# Mutations at the interface of a nanobody and a DinB-like protein

The nanobody described here covers a largely helical surface of a DinB-like domain-containing protein from Bacteroidota. This surface includes a nonpolar patch of tryptophan, methionine and phenylalanine, a cluster of histidines, and loops bearing tryptophans and acidic residues. All structures and all changes in binding come from computation, not experiment.

Target sequence: MKTTLLENLEKSRNYTIQTAQSMPENKFDFKPVDEVWSFKELIHHIAYCIQWMEDNFLKNKEADWAPPSVKGSKSEIIDYINKAYADVTSTIKGVEKLTDAQINGVYAIIDHSTHHRGQAVTYLRCNHIDPPEYVFLA

Starting nanobody sequence: EVQLQESGGGLVQAGGSLRLSCAASGSISSFFFMGWYRQAPGKQREVVAVIFMGGRISYVDSVKGRFTISRDNAKNTVYLQMNSLKPEDTAVYYCNVFEMDPRDRQEWGKGTLVTVSS

The two are predicted to dock like this:
């Protein structure tokens, strides 16, 4: 149960990282159309929302929805993704018995990440880049 | 952009019940999550109850067994049934939704006051 959630978080993290790594640095600001996020903004959003959902659902602390302006290199954005997932993993490992709220929060993090990672795969396809192999959860 | 309107707040004696309603101006069937937050005087707003798109429901421990969140997609309405009310439940209750597309955003109602007298 807790082991399965941690396994799925690790799969989600690796898949997100591999997807982000697949976009070259010089294409990290690509936008399919003007009305949507750039690739950088989309990947950054995944990390920000993981932290936000951790605060609200895992820690039961209301955090303002105030996404920061997106800055940094490809490597800095990928570091942000790694930190966001690592913080969730650390929080879950520190709890002997997860509450229903915490379990549902982890599902929400994975579900939200999966949704936007699907969008990111389309950005890769727009640039004729083969995305990473699809990862099924346990 | 969806608009949210809460109703059902008021003054009630400890042990009593209230049902809060949150009417949305558009469909609620596709929101990532919907829920109720509350803010007591001088305190930060806290999560009370959340219903996720897949039907998972979470409650803060202090209301478990007393409060029930539900939704009626046909009426675009989210409810919070509050039973066995205590003075510490006194707060302004806010309806909240999280919409995932085209950009993730959070929408809040204006709030409805619940006062529980001893």
């Amino acid at each position: 149960m807790k082991t399965t959630l941690l396994e799925n978080l690790e799969k989600s993290r690796n898949y997100t990282i591999q997807t982000a790594q697949s976009m070259p640095e010089n294409k990290f600001d690509f936008k399919p159309v003007d009305e949507v996020w750039s690739f950088k903004e989309l990947i950054h959003h995944i990390a920000y929302c993981i932290q936000w959902m951790e605060d609200n659902f895992l820690k039961n602390k209301e955090a303002d929805w105030a996404p920061p302006s997106v800055k940094g290199s490809k490597s800095e954005i990928i570091d942000y993704i790694n930190k966001a997932y690592a913080d969730v993993t650390s929080t879950i490992k520190g709890v002997e018995k997860l509450t229903d709220a915490q379990i549902n929060g982890v599902y929400a993090i994975i579900d939200h990440s999966t949704h936007h990672r699907g969008q990111a795969v389309t950005y890769l396809r727009c640039n004729h880049i083969d995305p990473p192999e699809y990862v099924f959860l346990a | 952009e969806v608009q949210l309107q809460e109703s059902g707040g008021g003054l009630v004696q400890a042990g009593g019940s209230l049902r809060l309603s949150c009417a949305a101006s558009g469909s609620i069937s596709s929101f990532f999550f919907m829920g109720w937050y509350r803010q007591a005087p001088g305190k930060q707003r806290e999560v009370v109850a959340v219903i996720f798109m897949g039907g998972r429901i979470s409650y803060v421990d202090s209301v478990k067994g007393r409060f029930t969140i539900s939704r009626d997609n046909a009426k675009n309405t989210v409810y919070l049934q509050m039973n066995s009310l205590k003075p510490e439940d006194t707060a302004v209750y806010y309806c909240n939704v999280f919409e995932m597309d085209p950009r993730d955003r959070q929408e809040w109602g204006k709030g409805t006051l619940v006062t529980v007298s001893s």

Residues are numbered sequentially along each chain, not by an antibody convention. In the starting model, the binder's CDR1 lies against target residues including Trp52, Met53 and Phe57, while CDR2 covers the region around target Asn104. CDR3 reaches the histidines and target Trp37 and Trp65, and the framework meets target Asn56 and Glu62. Each mutant is made from and compared with the parent, the best design so far, and its mutations are carried forward only where stated.

## 1. Val50Ala

Val50Ala, in CDR2, gives a poorer predicted binder than the parent. The valine only grazes target Phe57, yet with alanine the nanobody cannot be placed confidently on the target. So slight a contact hardly explains the result, and the branched side chain may also support neighbouring binder residues.

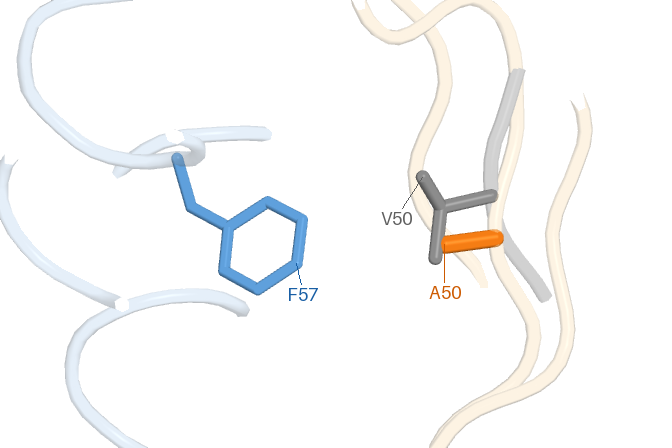
Val50Ala beside target Phe57, with the old side chain in gray, the new one in orange and the target in blue. These views use one predicted model apiece and draw its polar contacts as dashes; the text counts only contacts that most of the models share.

## 2. Val50Ile

With Val50Ile, predicted affinity is essentially unchanged. The extra carbon turns a marginal contact with target Phe57 into proper packing, but to no evident advantage. The position appears to tolerate a larger branched residue without needing one, and valine stays.

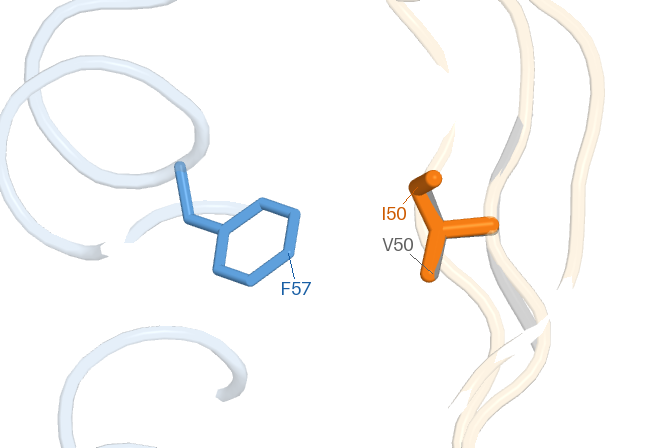
Val50Ile beside target Phe57.

## 3. Phe52Leu

Predicted affinity falls sharply with Phe52Leu in CDR2. The parent's ring rests against target Phe57, Asn104 and Ala108, whereas the mutant has no reliable binding mode. Leucine is also hydrophobic, so the size and flat shape of the ring probably matter here.

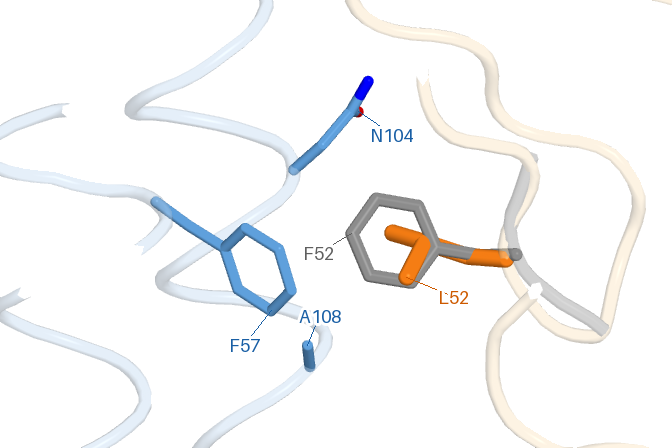
Phe52Leu laid onto the parent's pose, with target Phe57, Asn104 and Ala108.

## 4. Phe32Leu+Arg56Gln+Ser58Gly

The mutant Phe32Leu+Arg56Gln+Ser58Gly is far inferior by the score. In the parent, Phe32 of CDR1 contacts target Met53, Ala108, Asp111 and His112. In CDR2, Arg56 lies along target Asn104 and Tyr107, while Ser58 touches target Ala101 and hydrogen-bonds to Asn104. All three side chains shrink, and no dependable complex emerges. The loss cannot be assigned to any one mutation.

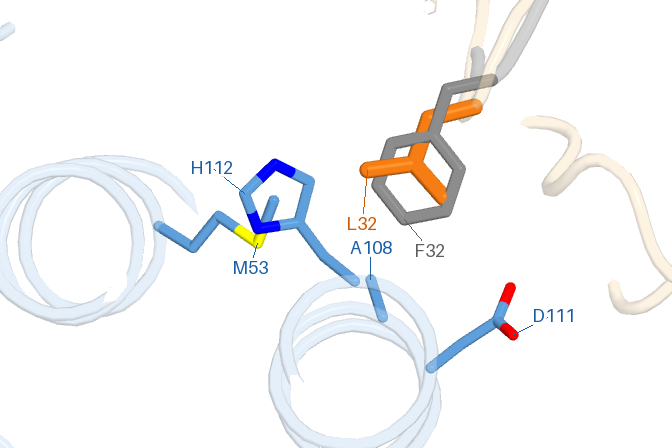
Phe32Leu with target Met53, Ala108, Asp111 and His112.

## 5. Phe52Met

Phe52Met yields a much poorer predicted binder. Methionine is nonpolar and flexible, and could in principle follow the surface formed by target Phe57, Asn104 and Ala108, but the mutant's placement is uncertain. As with leucine, a nonaromatic chain seems unable to stand in for the rigid ring.

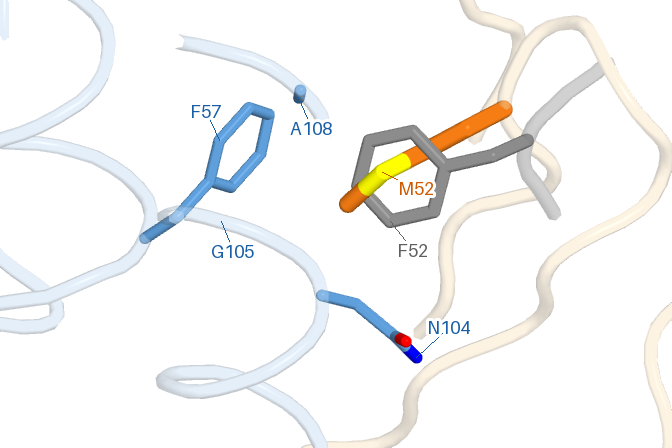
Phe52Met with target Phe57, Asn104, Gly105 and Ala108.

## 6. Pro102Asp

Predicted affinity rises with Pro102Asp in CDR3, and this mutant becomes the parent. Proline makes no consistent contact with the target, while aspartate brushes target Val36, Trp37 and Gln119. The backbone of the adjacent binder Asp101 gains a hydrogen bond to target His115, although packing is lost between binder Tyr37 and target Glu62, and between binder Phe98 and target Trp52. Removing the proline's constraint may let the loop settle more favorably.

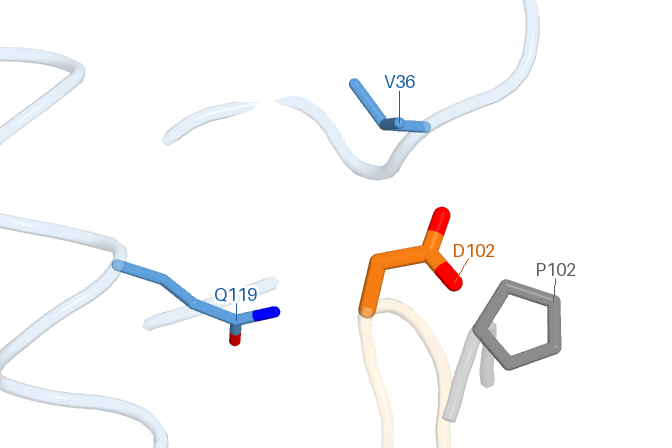
Pro102Asp near target Val36 and Gln119.

## 7. Phe52Tyr+Tyr59Ile+Asp102Ser

By the score, Phe52Tyr+Tyr59Ile+Asp102Ser is greatly inferior to the new parent. Binder Tyr59 in CDR2 and Asp102 have only light contacts in the parent, the former with target Ala101. Tyrosine at position 52 adds a hydroxyl to a ring seated against target Phe57, Asn104 and Ala108, where there may be little room. The mutant's binding mode is unresolved, however, and the three effects cannot be separated.

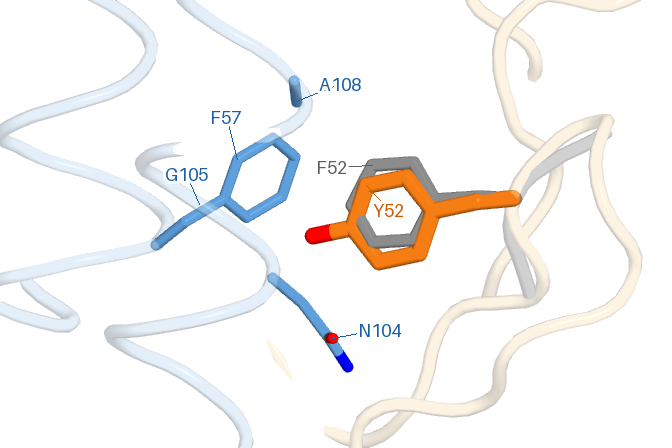
Phe52Tyr laid onto the parent's pose, with target Phe57, Asn104, Gly105 and Ala108.

## 8. Asp102Asn

Asp102Asn makes the nanobody a poorer predicted binder. In place of the aspartate's light contacts, the neutral amide hydrogen-bonds to the backbone of target Glu35, and binder Phe98 returns to target Trp52. However, the backbone bond from binder Asp101 to target His115 disappears. This suggests that aspartate does more than replace a proline, perhaps helping to position the loop through its charge.

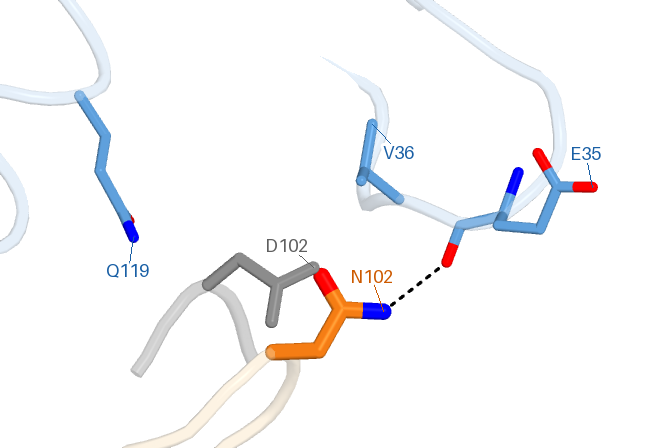
Asp102Asn near target Glu35, Val36 and Gln119.

## 9. Ile57Val

Ile57Val, in CDR2, is about level with the parent by the score and is not kept. Both residues hydrogen-bond to target Asn104 through their backbone, which probably explains why a shorter side chain matters little. Binder Tyr37 and Phe98 regain contact with target Glu62 and Trp52, respectively, without a net benefit.

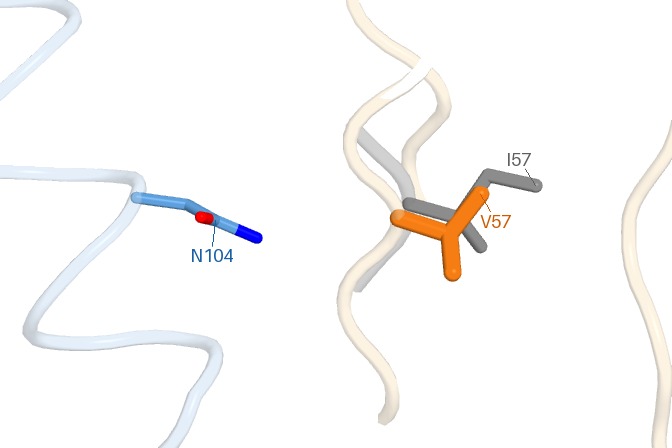
Ile57Val beside target Asn104.

## 10. Phe33Leu

Phe33Leu, in CDR1, causes a large fall in predicted affinity. Phenylalanine contacts both Trp52 and Phe57 of the target, whereas leucine reaches only Phe57. A broad ring seems suited to spanning these aromatic residues, and the smaller aliphatic side chain apparently falls short.

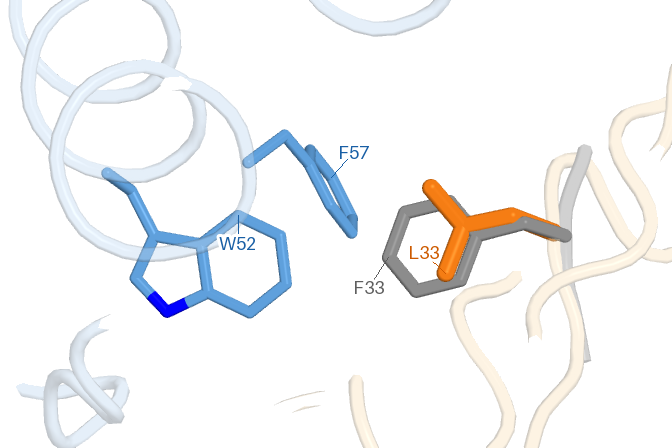
Phe33Leu with target Trp52 and Phe57.

## 11. Arg56Glu

Arg56Glu leaves predicted affinity about where it is, and the parent stands. Arginine's packing against target Asn104 and Tyr107 dwindles to a glancing contact with Asn104. Elsewhere, binder Glu46 gains a hydrogen bond to target Asn60, and binder Trp108 meets target Ala63. These gains may offset the loss, and a positive charge appears unnecessary here.

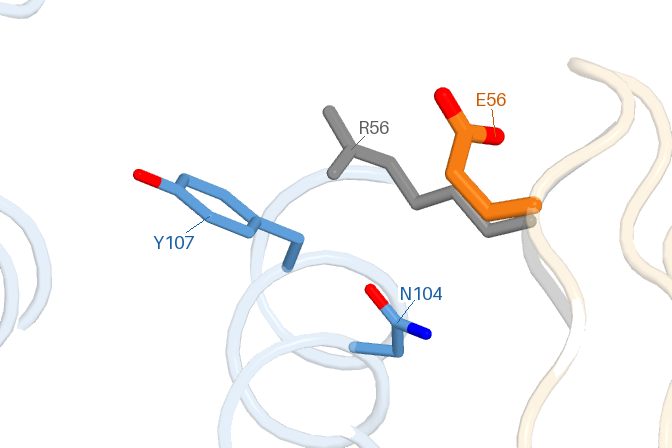
Arg56Glu with target Asn104 and Tyr107.

## 12. Phe52Val

The Phe52Val mutant is a far poorer predicted binder. Valine is probably too short to bridge target Phe57, Asn104 and Ala108 as the ring does, and no convincing bound arrangement is found. Together with leucine and methionine, it indicates that hydrophobicity alone is insufficient at this position.

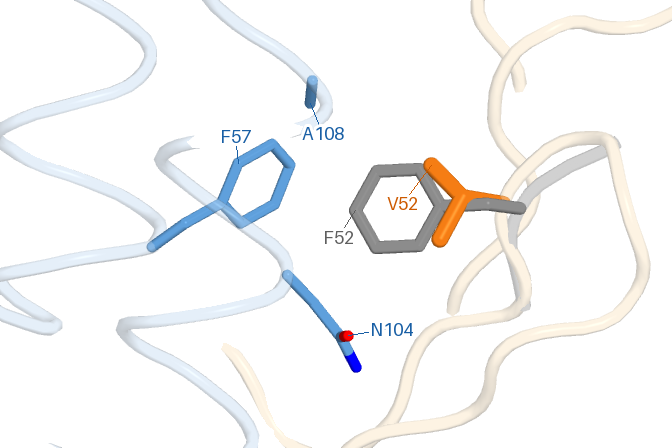
Phe52Val laid onto the parent's pose, with target Phe57, Asn104 and Ala108.

## 13. Gln106Met

Gln106Met, in CDR3, is far superior by the score and is carried forward. Both side chains lie against target Trp52 and Trp65, so the partners stay the same while the chemistry changes. Methionine's nonpolar, polarizable thioether suits indole rings, and it probably avoids the cost of stripping water from glutamine's amide.

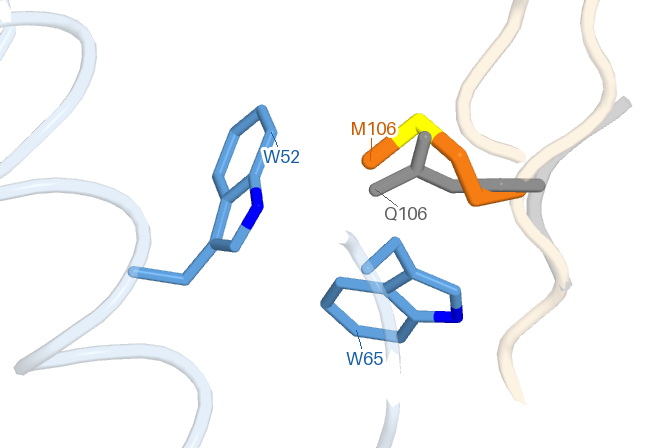
Gln106Met with target Trp52 and Trp65.

## 14. Phe32Leu+Met53Gly+Ile57Leu

Phe32Leu+Met53Gly+Ile57Leu gives a better predicted binder, which becomes the parent. Binder Leu32 keeps the contacts with target Met53, Ala108 and His112 but gives up Asp111, and the neighbouring Phe33 now also reaches target Met53. The binder's own position 53, in CDR2, has no lasting target contact before or after, while Leu57 preserves the backbone bond to target Asn104. CDR1 may fit the nonpolar patch more closely, but the gain can be credited only to the combination.

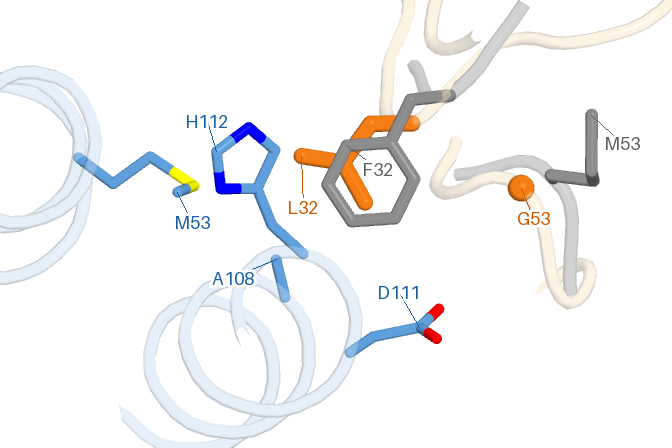
Binder mutations Phe32Leu and Met53Gly, with target Met53, Ala108, Asp111 and His112.

## 15. Leu32Phe+Asp102Asn+Met106Arg

With Leu32Phe+Asp102Asn+Met106Arg, predicted affinity falls steeply. In the parent, Leu32 sits against target Met53, Ala108 and His112, the Asp102 backbone bonds to target Gln119, and Met106 contacts target Trp52 and Trp65. The mutant complex is too uncertain for its contacts to be read. Asp102Asn is unfavorable alone in an earlier parent, and arginine may be costly to bury beside the tryptophans, but each mutation's share is unknown.

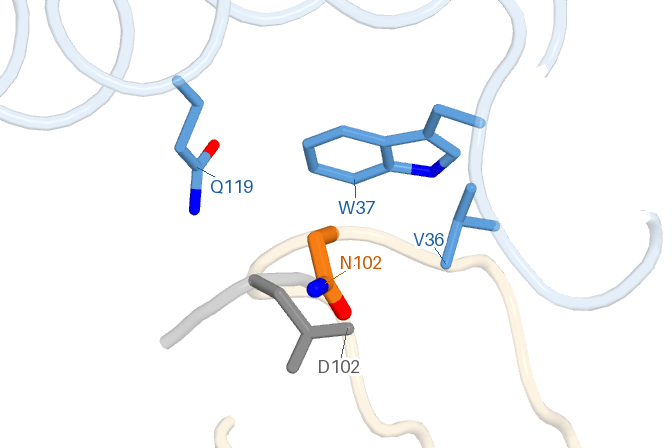
Asp102Asn near target Val36, Trp37 and Gln119.

## 16. Met106Gln

The reversion Met106Gln is far inferior by the score. Glutamine still touches target Trp52 and Trp65, and binder Tyr37 gains a hydrogen bond to target Asn56. However, binder Phe33 and Val47 lose their packing against target Met53 and Asn56, respectively, and binder Arg45 loses its backbone bond to target Glu62. The exchange favors methionine in both directions, supporting a preference for a nonpolar side chain here.

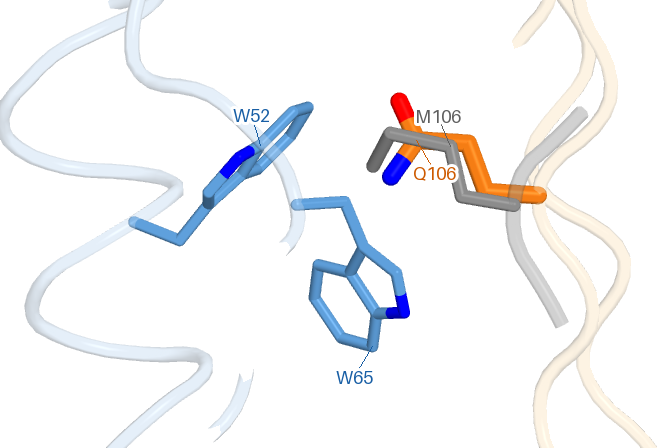
Met106Gln with target Trp52 and Trp65.

## 17. Phe33Trp+Arg56Ala+Asp104Asn

A much poorer predicted binder results from Phe33Trp+Arg56Ala+Asp104Asn. Binder Trp33 retains the contacts with target Trp52, Met53 and Phe57, while Ala56 leaves target Tyr107 and scarcely reaches target Asn104. In CDR3, the new asparagine keeps the hydrogen bonds to target His45, His112 and His116 but no longer packs against Trp37 or His116.

Also lost are binder Arg45's salt bridge to target Glu62, binder Val47's contact with target Asn56, and binder Leu57's backbone bond to target Asn104. A carboxylate may suit the histidines better than an amide does, but no mutant isolates that change.

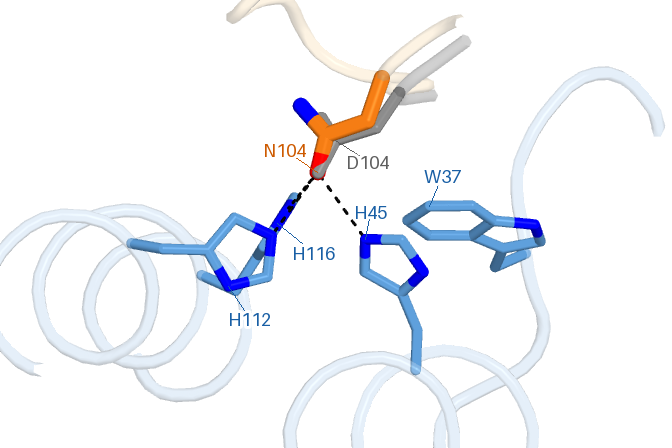
Asp104Asn with target Trp37, His45, His112 and His116.

## The final design and the target's preferences

The best design overall is mutant 14, which differs from the start by Phe32Leu+Met53Gly+Ile57Leu+Pro102Asp+Gln106Met. It is a far better predicted binder than the starting nanobody, and its interface is modelled with confidence.

Final sequence: EVQLQESGGGLVQAGGSLRLSCAASGSISSFLFMGWYRQAPGKQREVVAVIFGGGRLSYVDSVKGRFTISRDNAKNTVYLQMNSLKPEDTAVYYCNVFEMDDRDRMEWGKGTLVTVSS

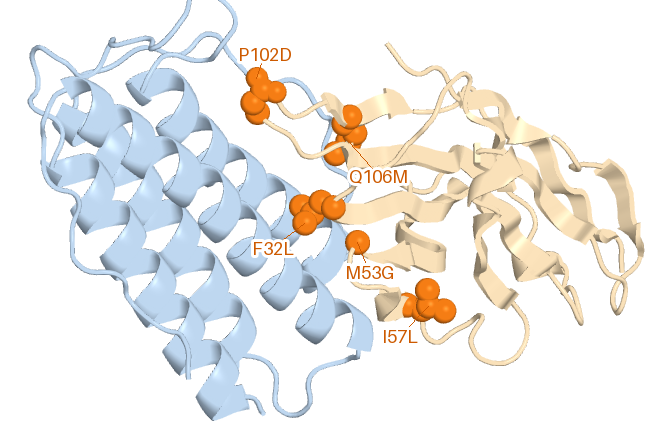
The whole final complex, with the target in pale blue, the binder in pale orange and side chains that differ from the start as orange spheres.

The predictions favor well-shaped nonpolar side chains over the target's aromatic patch. The clearest preferences are for binder Met106 against target Trp52 and Trp65, binder Phe33 across target Trp52, Met53 and Phe57, and binder Phe52 against target Phe57, Asn104 and Ala108. Valine or isoleucine serves at binder position 50, and leucine is accommodated at position 32 in combination with Gly53 and Leu57.

Along the polar part of the site, the predictions favor aspartate at binder position 102. Binder Asp104 hydrogen-bonds to the histidine cluster and is reasonable to retain, although it is not tested alone. Binder positions 56 and 57 appear more permissive, accepting a charge reversal and a shorter side chain, respectively. The changes to avoid in the binder, by these predictions, are nonaromatic replacements for Phe52, leucine at 33, alanine at 50, asparagine at 102 and glutamine at 106.